User: What chemical problem does this site pose for a binder?

Model: The target is an SCP2 sterol-binding domain-containing protein from Actinomycetota. The site mixes greasy leucine and phenylalanine side chains with charged lysines and arginine, so a binder has to cover nonpolar surface while accommodating charges and backbone polar groups. All structures and binding effects discussed here are computed, and none comes from a laboratory measurement.

User: The target sequence is: MASAAEVERSIRSLMKKLADASPAPDSIPDRTILCVLPDLKTAYRVELKKAKLRGLRKAETNEVTDARITARSDDLIALIDGRLGVAYAFLTGKVKIDAPASDLMMLRKLF

The starting nanobody, numbered sequentially along its chain, is: QVQLQESGGGLVQPGGSLRLSCAASGTDIRGTKMGWYRQAPGKERELVASINILGGTEYAESVEGRFTISRDNVKNTLYLQMNSLKPEDTAMYYCRDVVTDSWGQGTQVTVSS

Modelled complex:
């Protein structure tokens, strides 16, 4: 179980990695994303806009957003660091992704 | 429009090395997922290696530890360093931009004594 501070640092590192990659602004649809961490009993909200992540804040676990990602704190960090494979995590239930099918297909094309 | 041009293929002895290049235009390879695929005669095209927009890499089990995918963002060029080549690596190698589903023409790699 990681701390909230460690999770926040990891999400900010993802924001920087995506900004450095500079994908085309219209290659990814704009979305609000809730990242739910059951083991910390908290959630984080980020905005994906023009292919950049921004606006990281704590949120209630029931906040309504366009997409919802649920994972334990240490698994989320491992996913962001590349130590845990996305396909493996999805198939074993370590990450749950609630999003339209088109969004899941786009996610696979990028990651 | 995305254009991908592979080069660097050839004939090499077992145990040898080759470096494949894929020059891209019409896309910034930093902002997309790029991959190397290969097709041997009588077989389906298979993933060899990919690099995602965050720099994370994925390799086929058969090439792990021997091949390295990389990119030069200044030259907008994708590379595949192939070491310890085996006859089983003989195939046409293709570069792909996964987001646009764009493919190069391919470059032949032949590993034979």
């Amino acid at each position: 179980m990681a701390s909230a501070a460690e999770v926040e640092r990891s999400i900010r590192s993802l924001m920087k990695k995506l900004a450095d990659a500079s994908p085309a602004p219209d290659s990814i649809p704009d979305r609000t994303i809730l990242c739910v961490l059951p083991d910390l009993k908290t959630a984080y909200r980020v905005e994906l806009k023009k292919a950049k992540l921004r606006g990281l804040r704590k949120a209630e676990t029931n906040e309504v957003t366009d997409a919802r990602i649920t994972a334990r704190s240490d698994d989320l960090i491992a996913l962001i660091d590349g130590r845990l494979g996305v396909a493996y995590a999805f198939l074993t239930g370590k990450v749950k992704i609630d999003a339209p099918a088109s969004d899941l297909m786009m996610l696979r094309k990028l990651f | 429009q995305v254009q991908l041009q592979e080069s660097g293929g050839g004939l090499v002895q077992p145990g040898g090395s080759l470096r494949l290049s894929c020059a891209a235009s019409g896309t910034d390879i930093r902002g997309t997922k790029m991959g190397w695929y290969r097709q041997a005669p009588g077989k389906e095209r298979e993933l060899v290696a990919s690099i995602n927009i965050l720099g994370g890499t994925e390799y086929a089990e058969s090439v792990e530890g021997r091949f390295t995918i990389s990119r030069d963002n200044v030259k907008n060029t994708l590379y595949l360093q192939m070491n310890s080549l085996k006859p089983e690596d003989t195939a046409m190698y293709y570069c792909r931009d996964v987001v646009t589903d764009s493919w190069g023409q391919g470059t032949q790699v032949t590993v034979s004594s």

The first design makes two replacements in the binder, G31L and E58D. G31 in CDR1 grazes target A21 and P23, and E58 in CDR2 forms a salt bridge with target R108. What happens to predicted binding?

Model: It probably deteriorates. L31 rests against target A21 and A24, and binder D28 gains a hydrogen bond to the backbone of target S22, but D58 has no stable contact. Aspartate may be too short to reach R108, though either replacement could be responsible. The starting design remains the running best.

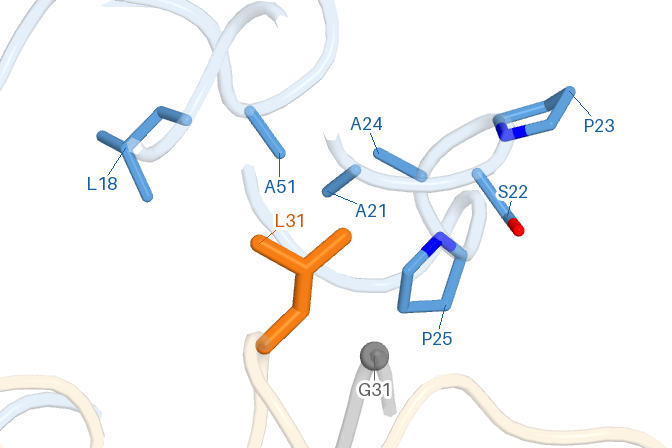
G31L beside target A21, P23 and A24, with the old side chain gray, the new one orange and target residues blue. Dashes in these pictures mark polar contacts in a single prediction; the discussion ignores those that don't recur across predictions.

User: V98 in CDR3 lies against target K109. What's the predicted effect of V98Y?

Model: Positive. Y98 also lies against K109, and its ring may cover more of the lysine's hydrocarbon stem. Binder K33 trades its hydrogen bond to the backbone of target R108 for a backbone-to-backbone one with K109, and leaves R108's like charge. This design becomes the running best.

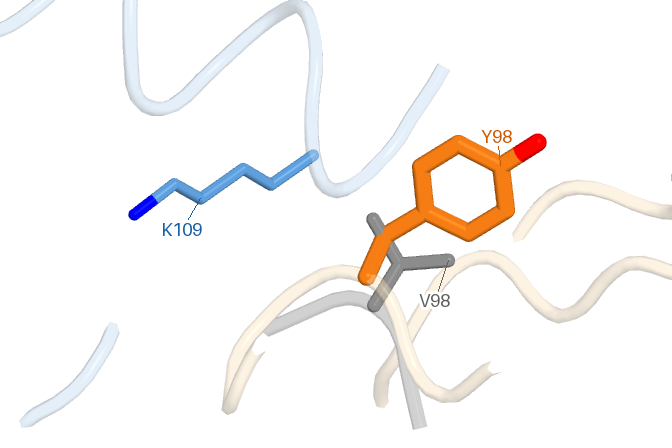
V98Y with target K109.

User: In CDR2, I53 touches target L110 and F111 and shares a backbone hydrogen bond with L110, while L54 touches target L14, K17 and F111. If the running best acquires I53K and L54F, which direction does binding move?

Model: Sharply downward, most likely, and the binder can't be placed reliably. A charge among greasy residues or a crowding ring could each explain it.

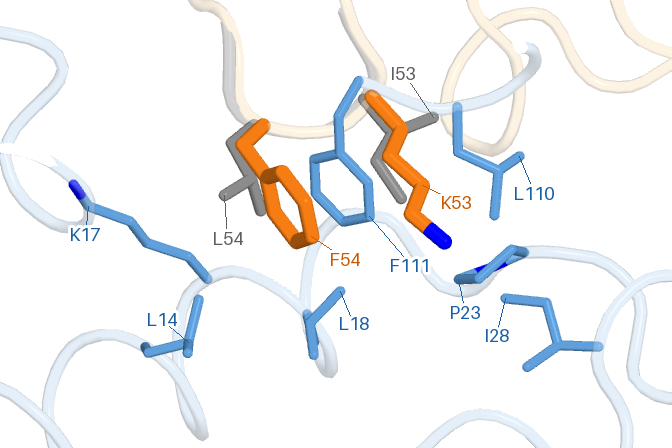
I53K and L54F overlaid on the earlier pose, near target L14, K17, L110 and F111.

User: N52 in CDR2 sits against target F111, and I53 against L110 and F111. Would I regret ordering N52Y with I53M?

Model: Probably; predicted binding gets far worse, with no dependable binding geometry. Both new side chains are longer and may not fit around F111, but their effects can't be separated.

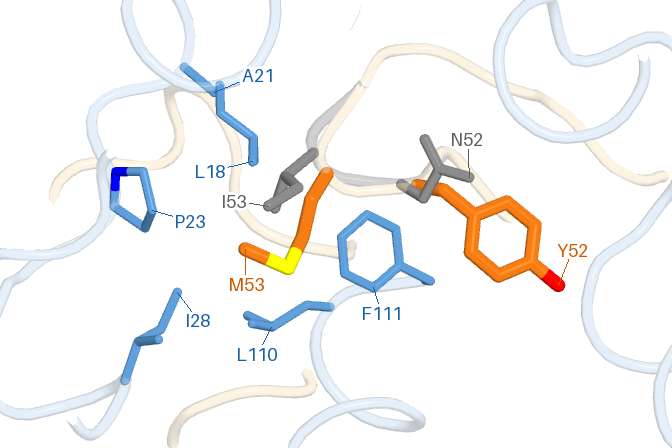
N52Y and I53M overlaid on the earlier pose, near target L110 and F111.

User: Would I53L alone, at that same contact with target L110 and F111, disrupt binding?

Model: Yes, binding is predicted to weaken. L53 keeps both contacts and the backbone hydrogen bond, and binder K33 now touches target K109, so the contacts don't explain the loss. Isoleucine's branch next to the backbone may fit more snugly.

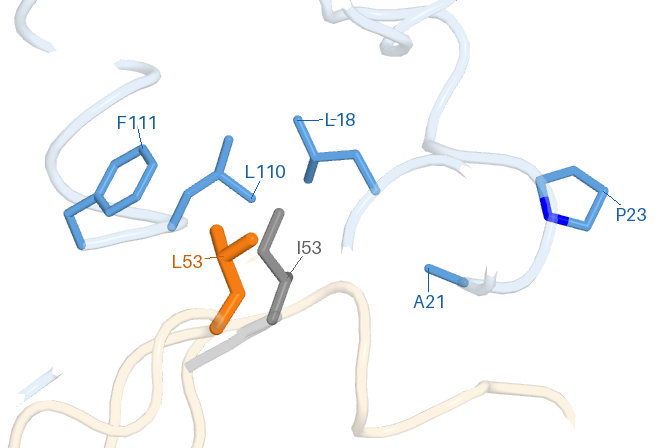
I53L with target L18, L110 and F111.

User: T32 in CDR1 only brushes target K109 and L110, while I53 leans on L110 and F111. What happens when the binder carries T32N and I53T?

Model: Binding probably deteriorates severely, and no trustworthy complex emerges. Threonine keeps the branching at 53 but is smaller and polar, which may not suit those greasy partners. T32N could also contribute.

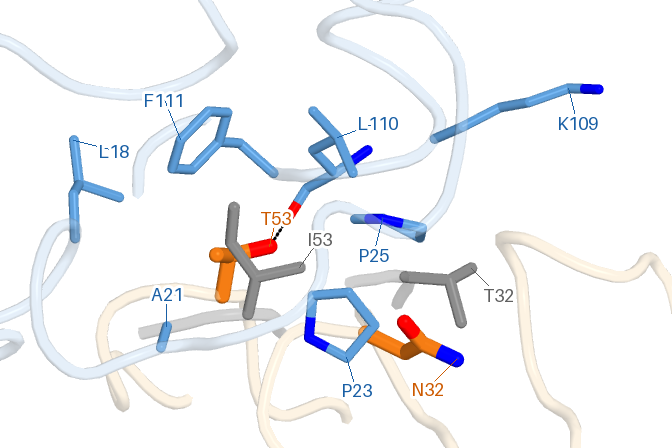
T32N and I53T with target K109, L110 and F111.

User: K33 in CDR1 has a backbone hydrogen bond with target K109 and lies along L110 and F111. What's the expected effect of K33G?

Model: Negative, and strongly so. The binder's position becomes uncertain. Glycine could still make the backbone bond, so the missing side chain or a looser loop is the likelier cause.

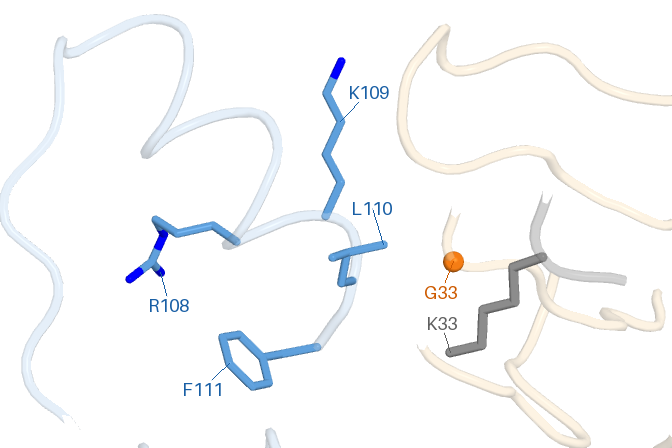
K33G with target R108, K109, L110 and F111.

User: Suppose the running best acquires T32N and L54D. T32 skims target K109 and L110, and L54 nestles against L14, K17 and F111. Which way does binding go?

Model: Far downward, most likely, with no settled placement. Aspartate might pair with K17, but putting a charge against L14 and F111 plausibly costs more. The share due to T32N is unknown.

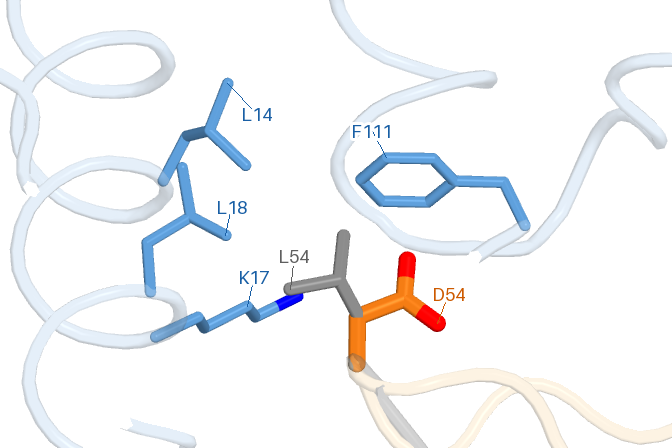
L54D overlaid on the earlier pose, near target L14, K17 and F111.

User: Is N52I, where asparagine meets target F111, something I'd regret ordering?

Model: Probably; modelled binding is much worse, and the complex is poorly defined. A greasy residue beside phenylalanine sounds reasonable, but asparagine's compact amide may supply a shape or hydrogen bonding that isoleucine can't.

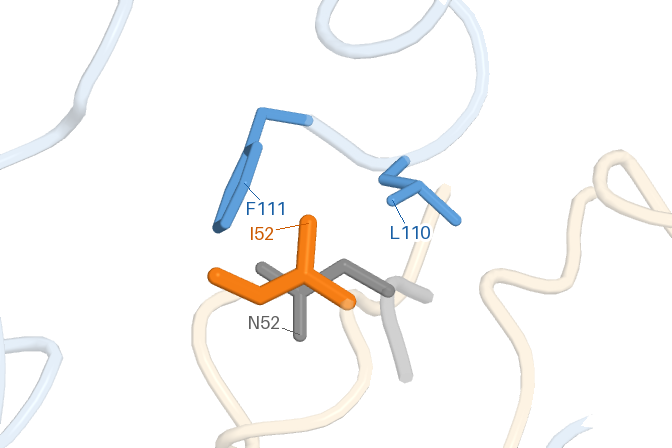
N52I with target L110 and F111.

User: G31 lightly touches target A21, P23 and L110, and T32 does the same to K109 and L110. Would G31K with T32L disrupt binding?

Model: Yes, it is predicted to suffer. K31 reaches target S22 and P23, but L32 has no lasting contact. Binder K33 swaps its backbone bond with K109 for a hydrogen bond to the R108 backbone, which suggests that the larger residues shift CDR1.

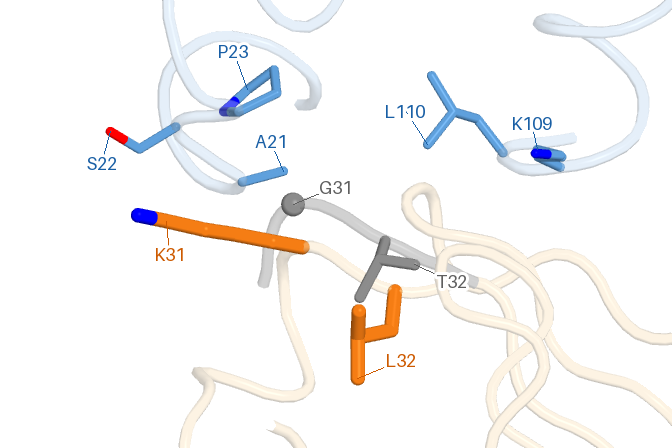
G31K and T32L with target S22, P23, K109 and L110.

User: What happens with G31Y alone, replacing the glycine that grazes target A21, P23 and L110?

Model: Binding probably deteriorates, even though Y31 lies against target A21, S22 and P23. The added contact doesn't explain that; perhaps the loop tolerates bulk poorly here.

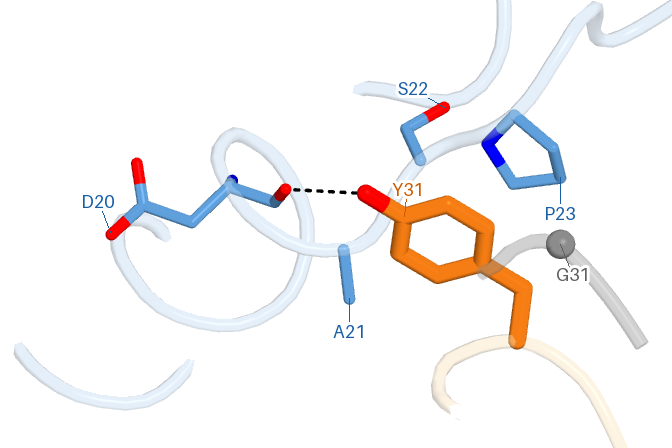
G31Y with target A21, S22 and P23.

User: What's the predicted effect of I53T by itself, at the contact with target L110 and F111?

Model: Strongly negative, with no reliable placement. This replacement is therefore enough for a large predicted loss without T32N. The likely reason is less nonpolar surface and a hydroxyl in greasy surroundings.

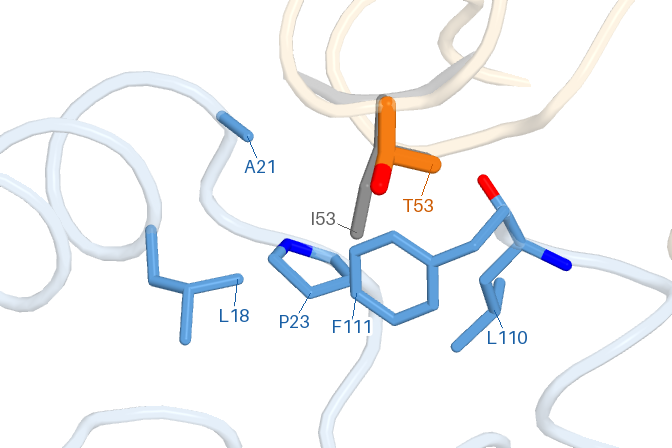
I53T overlaid on the earlier pose, near target L18, L110 and F111.

User: I53 contacts target L110 and F111, and V99 in CDR3 contacts K109. With I53W and V99I, where does binding move?

Model: Downward, most likely. W53 keeps the old contacts and adds target L18, A24 and I28. I99 stays on K109, and binder K33 gains a hydrogen bond to the F111 backbone. The extra contacts don't account for a loss; the large ring may strain the fit, though it isn't tested alone.

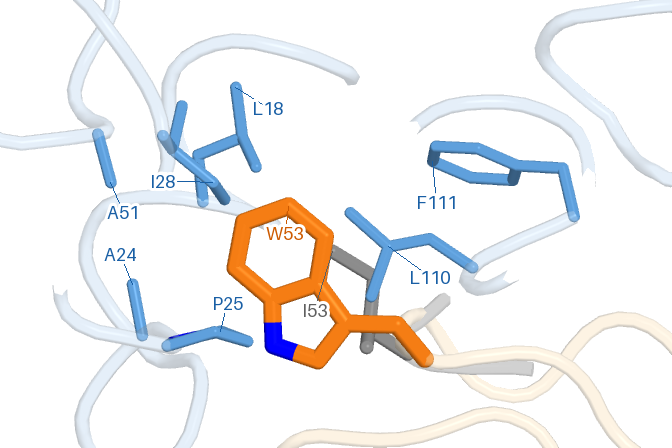
I53W with target L18, A24, I28, L110 and F111.

User: Would I regret ordering N52W, again at the contact with target F111?

Model: Probably; predicted binding falls a long way, and the binder finds no clear position. Like tyrosine and isoleucine, tryptophan may be too bulky or too nonpolar to replace the small amide.

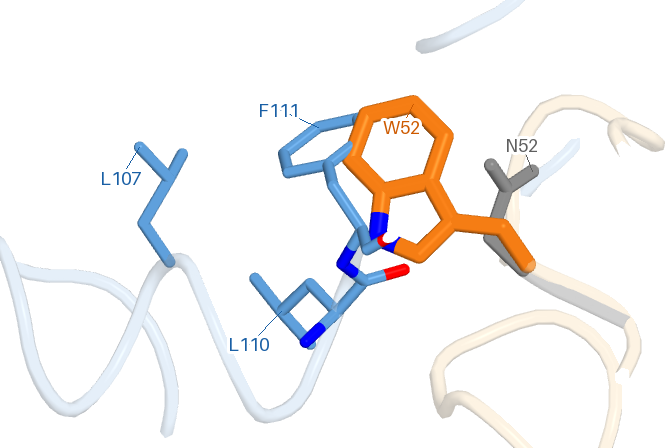
N52W overlaid on the earlier pose, near target L107, L110 and F111.

User: K33 bonds to the backbone of target K109 and touches L110 and F111, while V99 touches K109. Would K33R with V99I disrupt binding?

Model: No, the pair is predicted to enhance it. R33 keeps the K109 backbone bond, lies against target R108 and L110, and hydrogen-bonds to the R108 backbone. I99 reaches both K109 and L110, and binder E58 forms a salt bridge with R108 that the previous running best lacks. That nearby acid may offset the repulsion between the arginines. Both replacements join V98Y in the new running best.

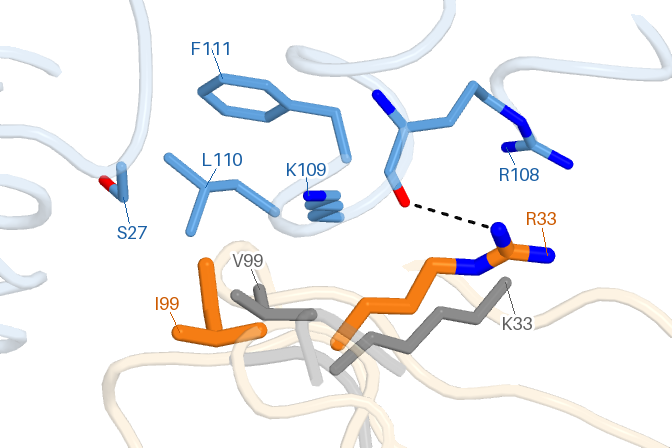
K33R and V99I with target R108, K109, L110 and F111.

User: G31 still grazes target A21, P23 and L110, and I99 covers K109 and L110. What happens when the binder carries G31D and I99V?

Model: Binding probably stays about level. D31 touches A21 and hydrogen-bonds to the backbone of target S22, while V99 loses L110 and binder L54 loses target L14. Gains and losses may cancel, or both replacements may matter little. The running best is unchanged.

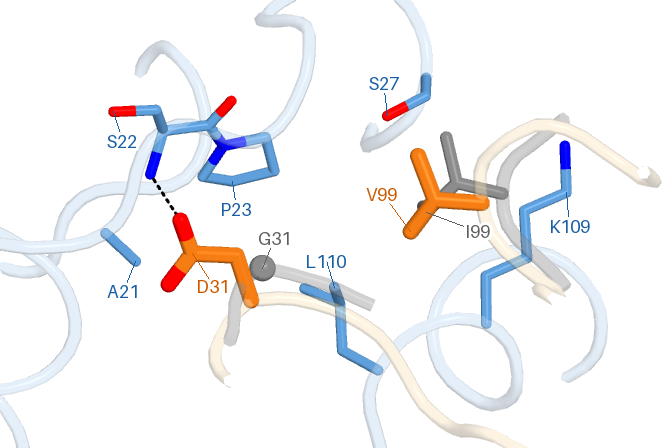
G31D and I99V with target A21, S22, K109 and L110.

User: R33 bonds to the backbones of target R108 and K109 and touches L110. N52 now bonds to the F111 backbone as well as touching that residue. What's the expected effect of R33S with N52K?

Model: Heavily negative. The binder shifts, with S33 bonding to the K109 backbone and touching L110, and K52 bonding to the R108 and K109 backbones along K109, L110 and F111. Binder L54 loses target L14, I99 loses K109, and E58 loses a hydrogen bond to the backbone of target A87. The new bonds apparently can't make up for the displaced fit.

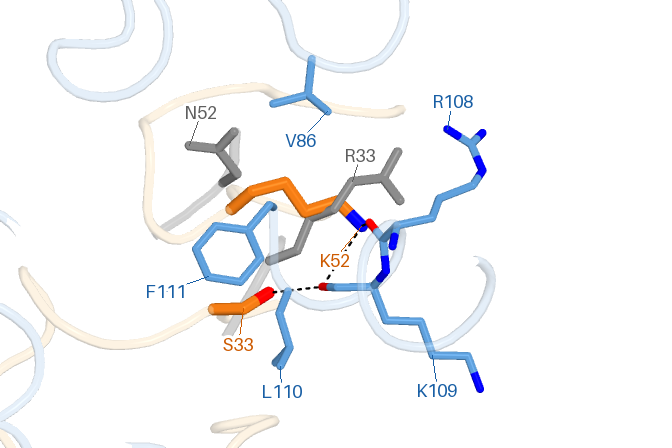
R33S and N52K with target R108, K109, L110 and F111.

User: T32 brushes target K109 and L110, and R33 spans R108 to L110. If the running best acquires T32I and R33N, which direction does binding move?

Model: Steeply downward, most likely, without a credible placement. Asparagine, like glycine and serine, may be too short at 33, though T32I could share the blame.

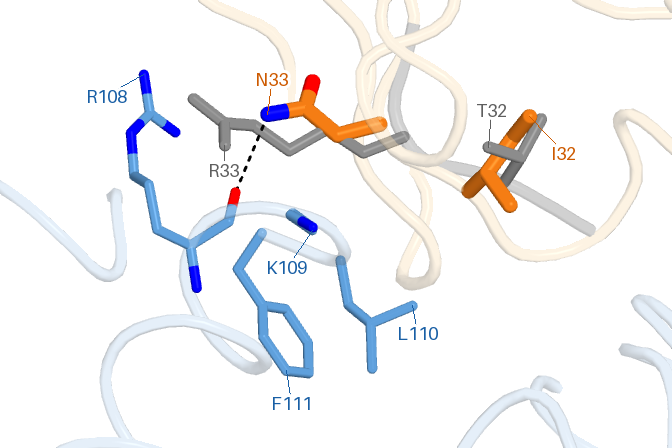
T32I and R33N with target R108, K109, L110 and F111.

User: And R33K alone, replacing the arginine that lies against target R108 and bonds to its backbone? Would I regret ordering it?

Model: Probably; predicted binding gets worse. K33 keeps the K109 backbone bond and touches L110 and F111, but the R108 backbone bond and binder E58's salt bridge disappear. Since I99 stays in place, this shows that arginine itself contributes to the predicted gain, plausibly through its reach and hydrogen-bonding tip.

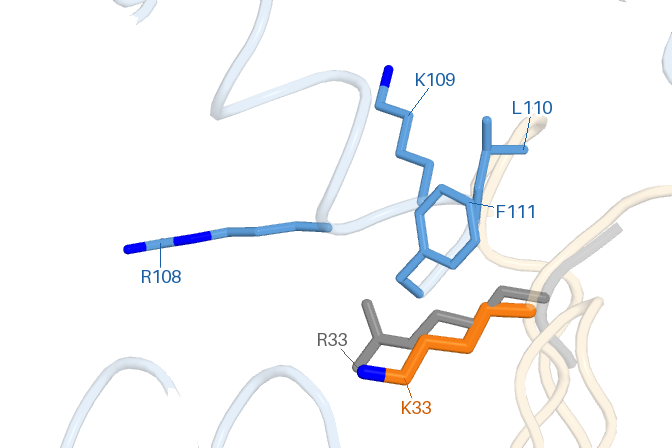
R33K with target R108, K109, L110 and F111.

User: Which design comes out best overall?

Model: The one carrying K33R, V98Y and V99I. It is predicted to bind far better than the start, with moderate confidence in the modelled interface.

Its sequence is: QVQLQESGGGLVQPGGSLRLSCAASGTDIRGTRMGWYRQAPGKERELVASINILGGTEYAESVEGRFTISRDNVKNTLYLQMNSLKPEDTAMYYCRDYITDSWGQGTQVTVSS

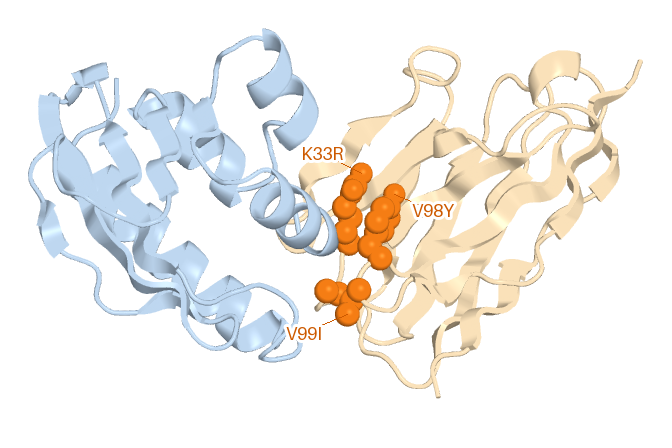
The final complex, with the target pale blue, the binder pale orange and side chains that differ from the start as orange spheres.

User: So what does this target want from a binder?

Model: The predictions favor a close grip on target R108 through F111, backbone included. At binder position 33 they favor arginine over lysine, with E58 nearby to pair with R108. In CDR2 they favor the small amide of N52 bonding to the F111 backbone, I53 against L110 and F111, and L54 against L14, K17, I80 and F111, although 54 and 58 are only changed alongside other positions. In CDR3 they favor tyrosine at 98 over target K109. Isoleucine at 99 covers K109 and L110, but its advantage over valine is unproven.

They argue against short side chains at 33, bulky ones at 31 or 52, and every alternative tried at 53, even leucine. Extra contacts alone don't raise predicted binding here; the fit around the target's R108 to F111 stretch appears to matter more.